The target, a RAP domain-containing protein from Emiliania huxleyi: MQDTQVTISEFQRSVAVALAAVQHGFEEEHLEPRTGYSIDLALPSSRVAVEVDGPSHFLLPDGRGVRKPNGSTLLKRRLLAAAGWRVISVPFYEWDGFATAKERQTYLQGAVAPLLG

The starting antibody Fv, heavy and light chains: VH: QVQLKQSGPGLVAPSQSLSITCTVSGFSLTDRGVSWVRQPPGKGLEWLGVIKINGYTYYNSALKSRLTISKDNSKSQVFLKMNSLQSEDTARYYCASQDTFRLIMDYWGQGTSVTVSA VL: DVLMTQSPLSLPVSLGDQASISCRSSQSLLYSKGINVLEWYLQKPGQSPKLLIYKASNRASGVPNRFSGSGSGTDFTLKISRVEAEDLGVYYCFQNMEDPLTFGGGTKLEIK

This is the structural model for those sequences.
């Protein structure tokens, strides 16, 4: 439990730092009033939700390492979408796949920019 | 305690291949990446590449055609292979753990001295 | 490529002196407000490199507070407020902003 929460804190901060490199004016831990969910990184004016999905958001990997979102994660995404949010998921295992800070920046820019316009 | 222990040959003939094994303990290769760095005698450090937790690899572009990094998660081993060795590849080769979120090389192996002799 | 230039190449000191080591990058390492993607490593004689500083100013675990990093953009400094014998060795700056990842050429801290 404690190691997982520390890992999520470091993970979310690393995503927030990269998002700040390409986007102004996002809120951390935004309470969404219609669903009651806390959005990890929110762009309320554009209704874009960036969800930082740590290990607890996935079922245990199978023997081939495949990771599927758990039911509560899928439900959150659906309910946020129904409330008018466009949801971007940043899974921890994809985030690890970037070797440089610039690759992280490029990933977020590519994911977020089309949704703003 | 996090440890990275290296094994591999010390002397390699020109044009041959180098293989070094990095065996890790104190963490899982599903939780951390492993980077490779080399240091020619009396010279500075050169980053070679990294293998990430999901198995993706990145290589120094100058060496990309000759490098392969792979791993076996169940054996806690990471492998560096370099082909077509030349005298300029004489160096001490290090593996280092890479923190997934901060991208830092926080724990280093002891290094493997590799000499490419004519 | 991001070229990392360190100065001086050799820094002779007496124990107890303050030391200051400079690193300049050919491109900005400012990633986001207040965050620079710049690390410092120490390689003591006969040893593997060890991380000292990340994000330009954050000390790694176990690093004494006499080490401090500063700078932003293209100019960075590592300071040692009072040099001890275990601080001797070669200091390298390192960037992981973009591929290829590059080290500086090193600064040797040695006894005067």
């Amino acid at each position: 439990m404690q190691d997982t929460q520390v890992t999520i804190s470091e993970f979310q901060r690393s995503v927030a730092v990269a998002l700040a490199a390409v986007q102004h004016g996002f809120e951390e831990e935004h309470l969404e009033p219609r669903t009651g969910y806390s959005i990890d990184l929110a762009l309320p004016s554009s209704r874009v939700a960036v969800e930082v999905d740590g290990p607890s958001h996935f079922l245990l990997p199978d023997g081939r390492g495949v990771r599927k979102p758990n039911g509560s994660t899928l439900l959150k995404r659906r309910l946020l979408a129904a409330a008018g949010w466009r949801v971007i998921s940043v899974p921890f295992y994809e985030w690890d796949g970037f070797a440089t800070a610039k690759e992280r920046q490029t990933y977020l820019q590519g994911a977020v920019a089309p949704l703003l316009g | 305690q996090v440890q990275l222990k290296q094994s591999g040959p010390g002397l390699v003939a020109p044009s041959q291949s180098l293989s070094i094994t990095c065996t890790v303990s104190g963490f899982s290769l599903t939780d951390r990446g492993v980077s490779w760095v080399r240091q020619p005698p009396g010279k500075g450090l050169e980053w070679l590449g990294v293998i990430k937790i999901n198995g993706y690899t990145y290589y120094n572009s100058a060496l990309k055609s000759r490098l392969t990094i792979s791993k076996d998660n169940s054996k806690s081993q990471v492998f560096l292979k370099m082909n077509s060795l030349q005298s300029e590849d004489t160096a001490r080769y290090y593996c280092a753990s890479q923190d997934t979120f901060r991208l830092i090389m926080d724990y280093w192996g002891q290094g493997t001295s590799v000499t490419v002799s004519a | 490529d991001v070229l990392m230039t360190q100065s001086p190449l050799s820094l002779p000191v007496s124990l107890g002196d303050q030391a200051s080591i400079s690193c300049r990058s050919s491109q900005s390492l400012l990633y986001s407000k207040g965050i620079n993607v710049l690390e410092w490593y120490l390689q003591k004689p006969g040893q593997s490199p060890k991380l000292l500083i990340y994000k330009a100013s954050n000390r790694a675990s176990g690093v004494p507070n006499r080490f401090s990093g500063s700078g932003s953009g293209t100019d960075f400094t590592l300071k040692i407020s009072r040099v001890e014998a275990e601080d001797l060795g070669v200091y390298y700056c390192f960037q992981n902003m973009e591929d290829p990842l590059t080290f500086g050429g090193g600064t040797k801290l040695e006894i005067k």

The site combines a helical stretch from T7 to A21, a loop residue, R67, and the segment from F92 to Q105, where a short loop (F98 to T100) links two helical parts. Antibody residues are marked heavy or light and numbered sequentially along each chain; unmarked residues are the target's. Nothing here is measured in a lab: structures and effects alike are computed. Each round is compared with the baseline, the best design so far.

Round 1 is light Y31F, and its predicted effect on binding is essentially nothing. This CDR-L1 tyrosine lies against V17, A18, A101 and Q105 and hydrogen bonds to the A101 backbone. Phenylalanine loses the bond but keeps the packing and adds A21, so the hydroxyl seems dispensable. The baseline stands.

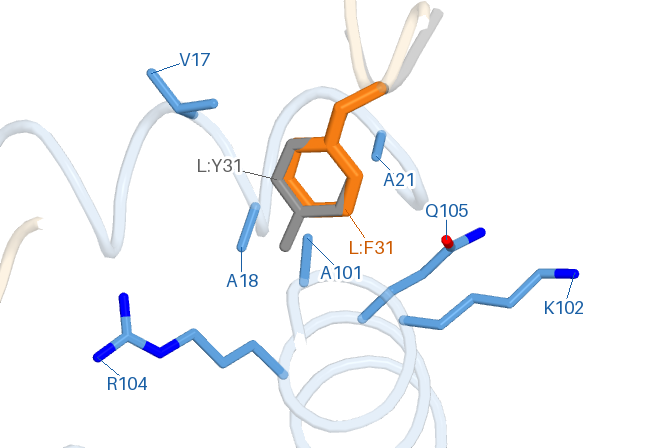
Light Y31F near V17, A101 and Q105, with the old side chain gray, the new one orange and target residues blue. These views use one predicted model apiece and draw its polar contacts as dashes; some don't hold up in repeat predictions, and the text doesn't count them.

Grafting light S32N onto the baseline in round 2 loosens its predicted grip. Serine hydrogen bonds to the V17 backbone and sits against A20 and A21. The variant has no reliable placement, but asparagine may be too large so close to the helix. Serine stays.

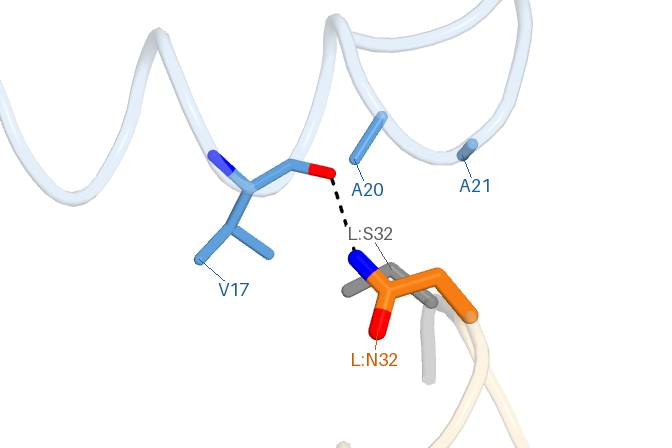
Light S32N beside V17, A20 and A21.

Round 3 brings heavy T30G + heavy L103R + light I35K, probably a looser binder. Heavy T30 only grazes R67, whereas heavy L103 rests against T100 and R104, and light I35 against V17. Positive charges may suit these packing positions poorly, but the variant cannot be placed reliably and no substitution is isolated. All are dropped.

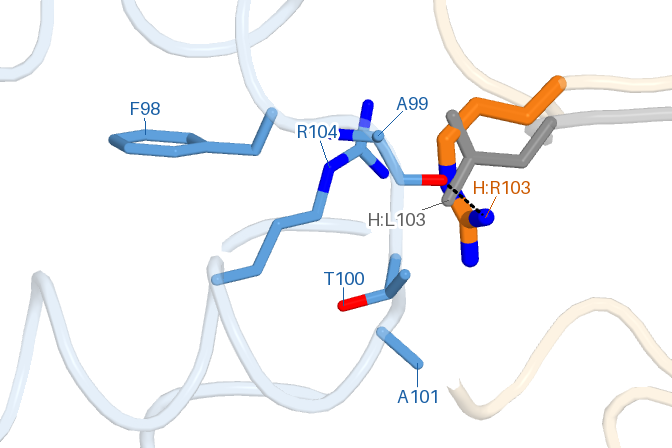
Heavy L103R beside T100, A101 and R104.

In round 4, heavy T100I improves predicted binding. This CDR-H3 position gives up a hydrogen bond to D96, while still leaning on that residue and bonding to R104 through its own backbone. Heavy K52 loses its salt bridge to D96 and gains a bond to the F98 backbone. Isoleucine is branched like threonine but larger and nonpolar, so fit may matter more here than polar pairing. This becomes the baseline.

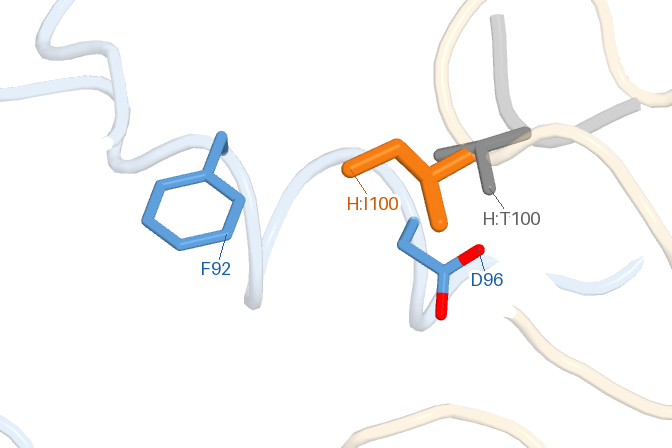
Heavy T100I beside F92 and D96.

Round 5 grafts on heavy T30S + heavy I100T + light N96R, and the predicted grip loosens greatly. The set undoes the previous gain and alters light N96, whose backbone bonds to that of A101. Arginine might crowd this close approach, though without a dependable structure the cause stays open. The baseline is kept.

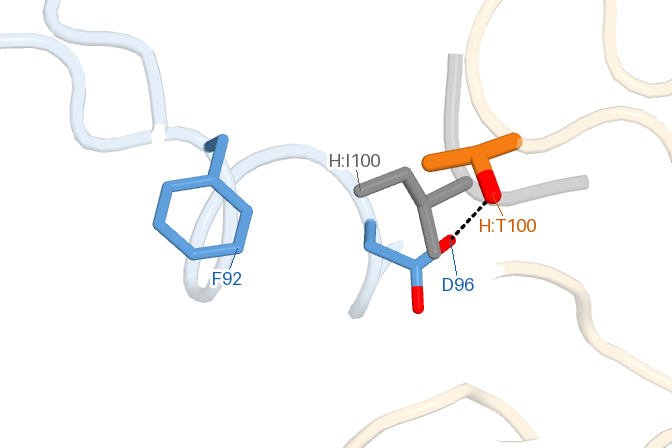
Heavy I100T beside F92 and D96.

Round 6 is heavy N54M, probably far tighter than the baseline. Asparagine at this CDR-H2 position now just brushes Y93 and G97. Methionine settles against Y93 and D96, and its backbone bonds to D96. Heavy Y56 gains contact with G97 and heavy F101 with E10 and W95, while heavy K52 loses its hold on G97 and its bonds to the D96 and F98 backbones. A flexible, nonpolar side chain plausibly suits the Y93 ring and helps reseat the interface. Methionine is carried forward.

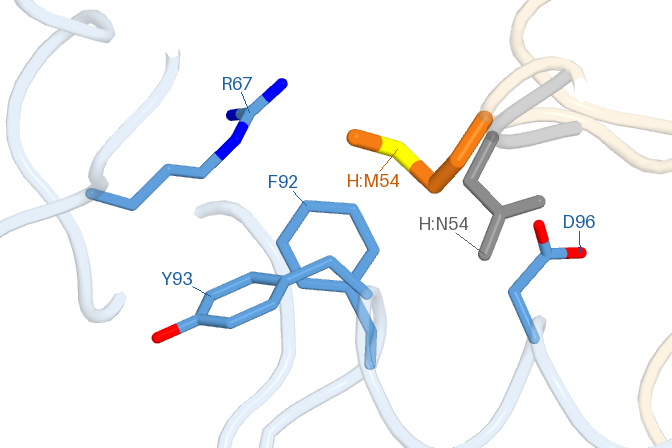
Heavy N54M near F92, Y93 and D96, with the old binder laid onto the new pose.

In round 7, heavy F101R + light S32N + light E98Q sharply reduces predicted binding. Heavy F101 had nestled among E10, F11 and W95, light S32 lay against A20 and A21, and light E98 formed a salt bridge with K102. No trustworthy structure emerges. Light S32N is already unfavorable alone, and losing an aromatic ring and a charge pair may add to the cost. None is retained.

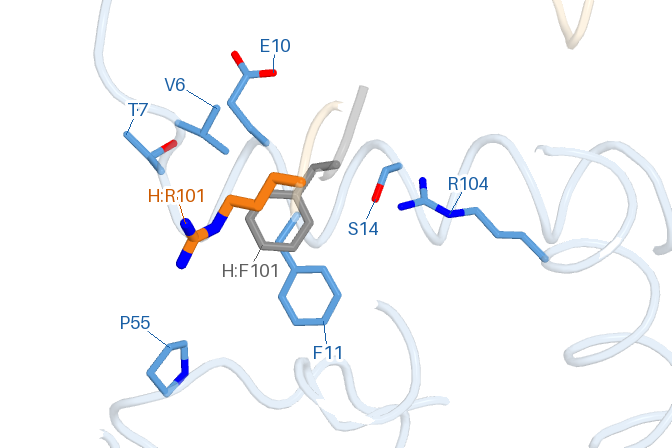
Heavy F101R near T7, E10, F11 and R104.

Grafting light Y31V + light N96T + light E98D in round 8 improves the predicted grip. Valine keeps only V17 from the tyrosine's broad footprint, threonine preserves the backbone bond to A101, and aspartate preserves the K102 salt bridge. Meanwhile light Q27 bonds to K102, light M97 packs against it, and light S32 regains its bond to the V17 backbone. Smaller side chains may let the light chain sit closer, but credit belongs to the set. All three enter the baseline.

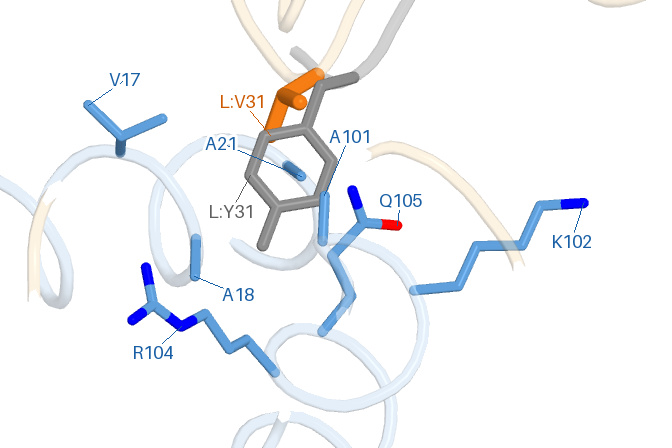
Light Y31V near V17, A21, A101 and Q105.

Round 9 tries heavy Q98R, probably looser. Glutamine has no steady partner on the target, whereas arginine reaches the A99 backbone, and heavy T30 and heavy D31 engage R67. However, heavy M54 loses D96 and heavy Y56 loses its bond to the Y93 backbone. The new contacts apparently do not repay that shift in CDR-H2, and glutamine stays.

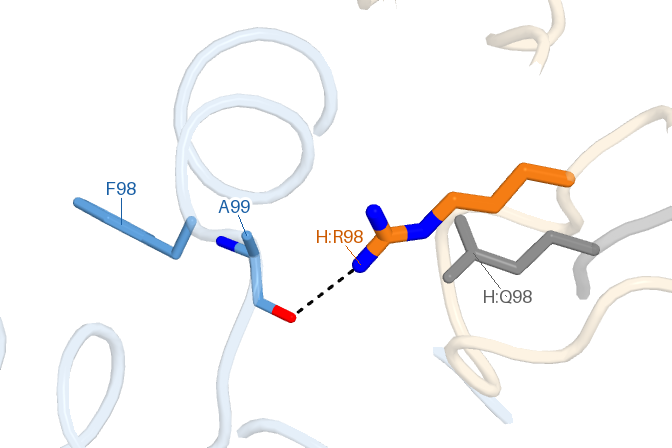
Heavy Q98R beside F98 and A99.

Round 10 combines heavy Y56R + heavy Q98R + heavy I100T, which reduces predicted binding. Heavy Y56 had bonded to the Y93 backbone and covered D96 and G97; its replacement finds no lasting partner. Heavy R98 only skims the target, heavy T100 keeps the isoleucine's contacts, and heavy M54 again loses D96. Two of these substitutions are already disfavored, so the cost of heavy Y56R is unclear. The set is discarded.

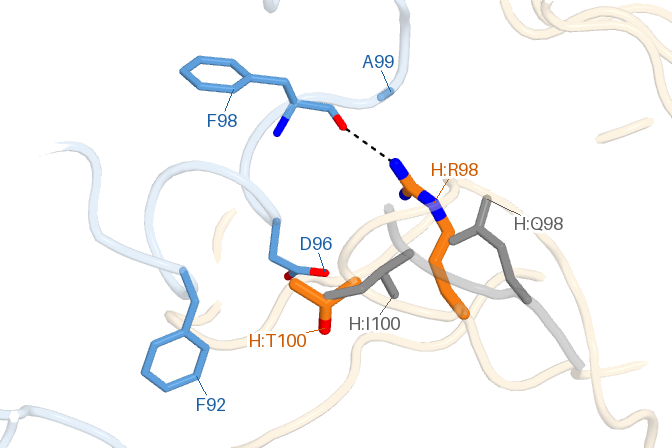
Heavy I100T and heavy Q98R near F92, D96, F98 and A99.

Grafting heavy Y58S in round 11 leaves the predicted grip about the same. Tyrosine bonds to the G97 backbone and covers G97 and A99, while serine hardly reaches A99. The contacts do not explain why this loss costs so little. The baseline keeps tyrosine.

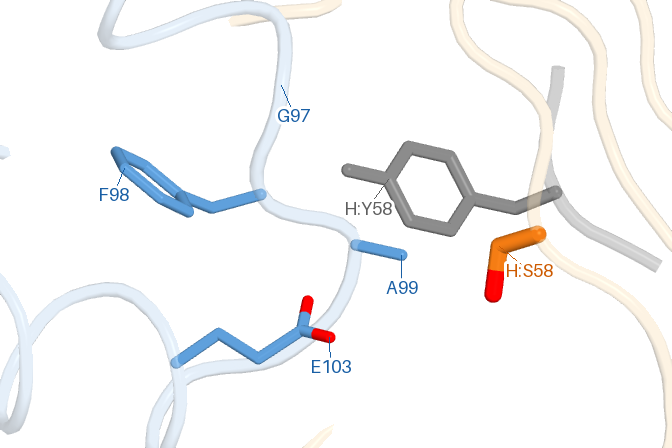
Heavy Y58S beside G97, F98 and A99.

Round 12 is heavy I53V, probably indistinguishable from the baseline. The shorter side chain loses packing against F92 and D96, but the backbone bond to D96 survives and may be the more important contribution. Isoleucine remains.

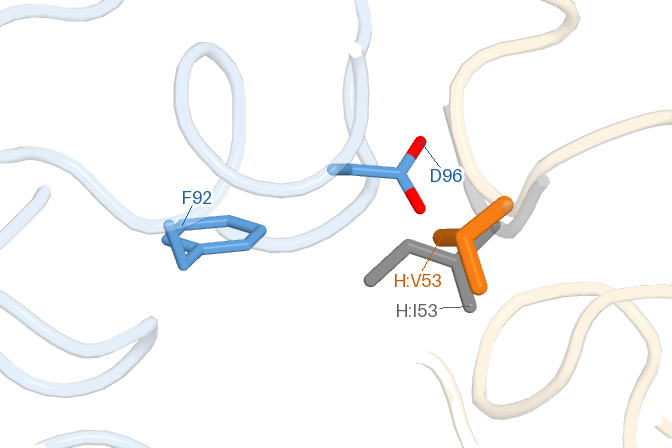
Heavy I53V beside F92 and D96.

In round 13, heavy Y56N reduces predicted binding. Asparagine exchanges the tyrosine's Y93 bond and its packing over D96 and G97 for a bond to the G97 backbone. Heavy K52 gains bonds to the target's backbone, but heavy M54 loses D96 and heavy F101 loses W95. The ring seems to support its neighbors' arrangement, with asparagine offering too little in return. Tyrosine stays.

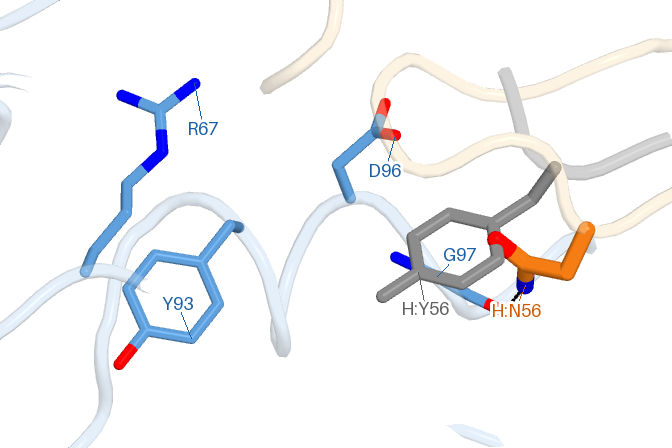
Heavy Y56N near Y93, D96 and G97.

Grafting heavy M54S in round 14 loosens the predicted grip. Serine keeps the backbone bond to D96 but not the packing against Y93 and D96. Heavy Y56 and heavy F101 also lose contacts, despite a new salt bridge from light K55 to E10. Together with round 6, this suggests that methionine's nonpolar bulk is what counts, and it is kept.

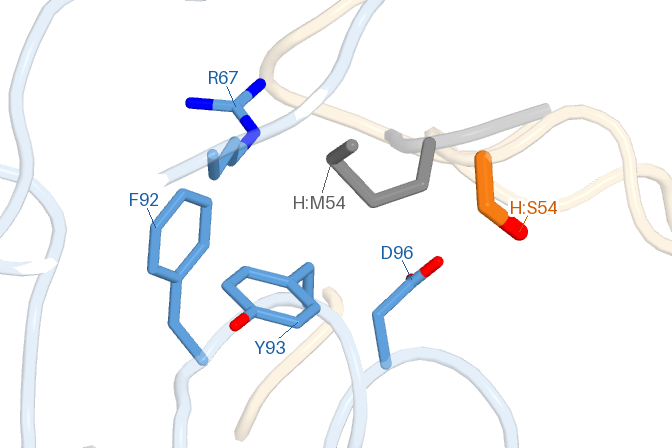
Heavy M54S near F92, Y93 and D96.

Round 15 is light D99L, probably no different in binding. Leucine rests against T100, which aspartate only grazes, and light M97 adds contact with A101. This extra packing appears to be worth little, and the baseline holds.

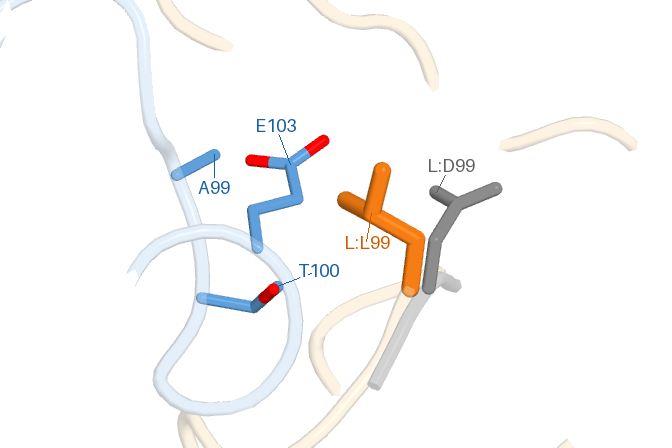
Light D99L near A99, T100 and E103.

In round 16, heavy Y56K does essentially nothing to predicted binding. Like asparagine, lysine bonds to the G97 backbone, while heavy M54 loses D96 and heavy F101 loses W95. It also forms a salt bridge with E103, which may offset those losses. Positive charge alone seems insufficient, since arginine finds no such partner in round 10. Tyrosine is retained.

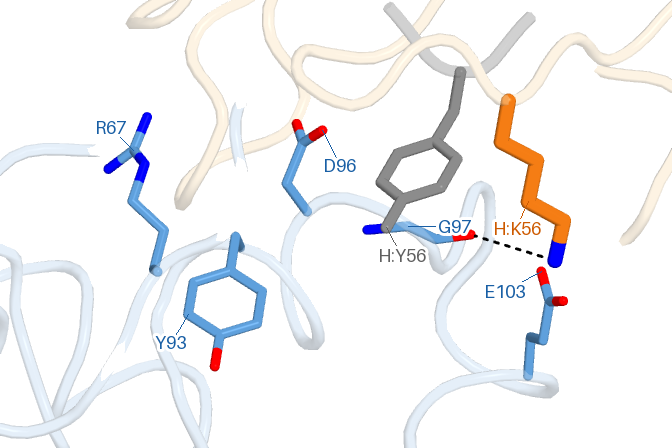
Heavy Y56K near Y93, D96, G97 and E103.

The best design is the baseline from round 8, carrying heavy N54M + heavy T100I + light Y31V + light N96T + light E98D. Its interface is modelled with confidence, and it is predicted to bind far better than the starting antibody.

Its sequences: VH: QVQLKQSGPGLVAPSQSLSITCTVSGFSLTDRGVSWVRQPPGKGLEWLGVIKIMGYTYYNSALKSRLTISKDNSKSQVFLKMNSLQSEDTARYYCASQDIFRLIMDYWGQGTSVTVSA VL: DVLMTQSPLSLPVSLGDQASISCRSSQSLLVSKGINVLEWYLQKPGQSPKLLIYKASNRASGVPNRFSGSGSGTDFTLKISRVEAEDLGVYYCFQTMDDPLTFGGGTKLEIK

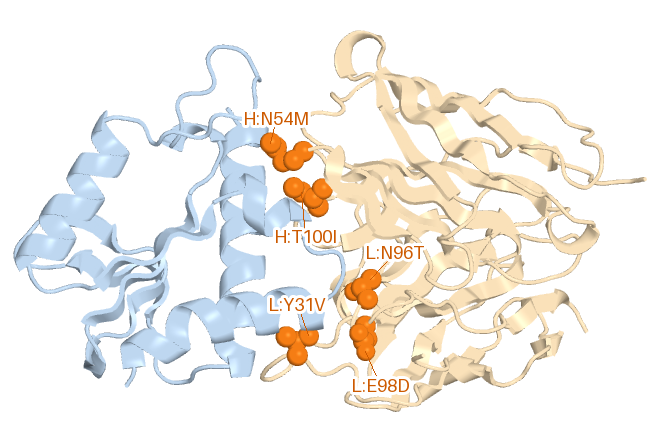
The final complex, with the target pale blue, the binder pale orange and the side chains that differ from the start as orange spheres.

For this target, the predictions favor nonpolar packing around Y93 and D96, supported by backbone hydrogen bonds. The clearest preferences are methionine at heavy 54 and isoleucine at heavy 100, with tyrosine at heavy 56 or a lysine that reaches E103. Heavy F101 supplies an aromatic ring against E10, F11 and W95, although its contribution is never isolated. On the light chain, they favor a small serine at 32 and the combination of valine at 31, threonine at 96 and aspartate at 98, which keeps the A101 backbone bond and the K102 salt bridge. Heavy 53, heavy 58 and light 99 tolerate the changes tried. The predictions argue against small polar residues at heavy 54, asparagine at heavy 56 or light 32, and arginine at heavy 98, and more tentatively against putting positive charges in place of hydrophobic contacts at heavy 101, heavy 103 and light 35.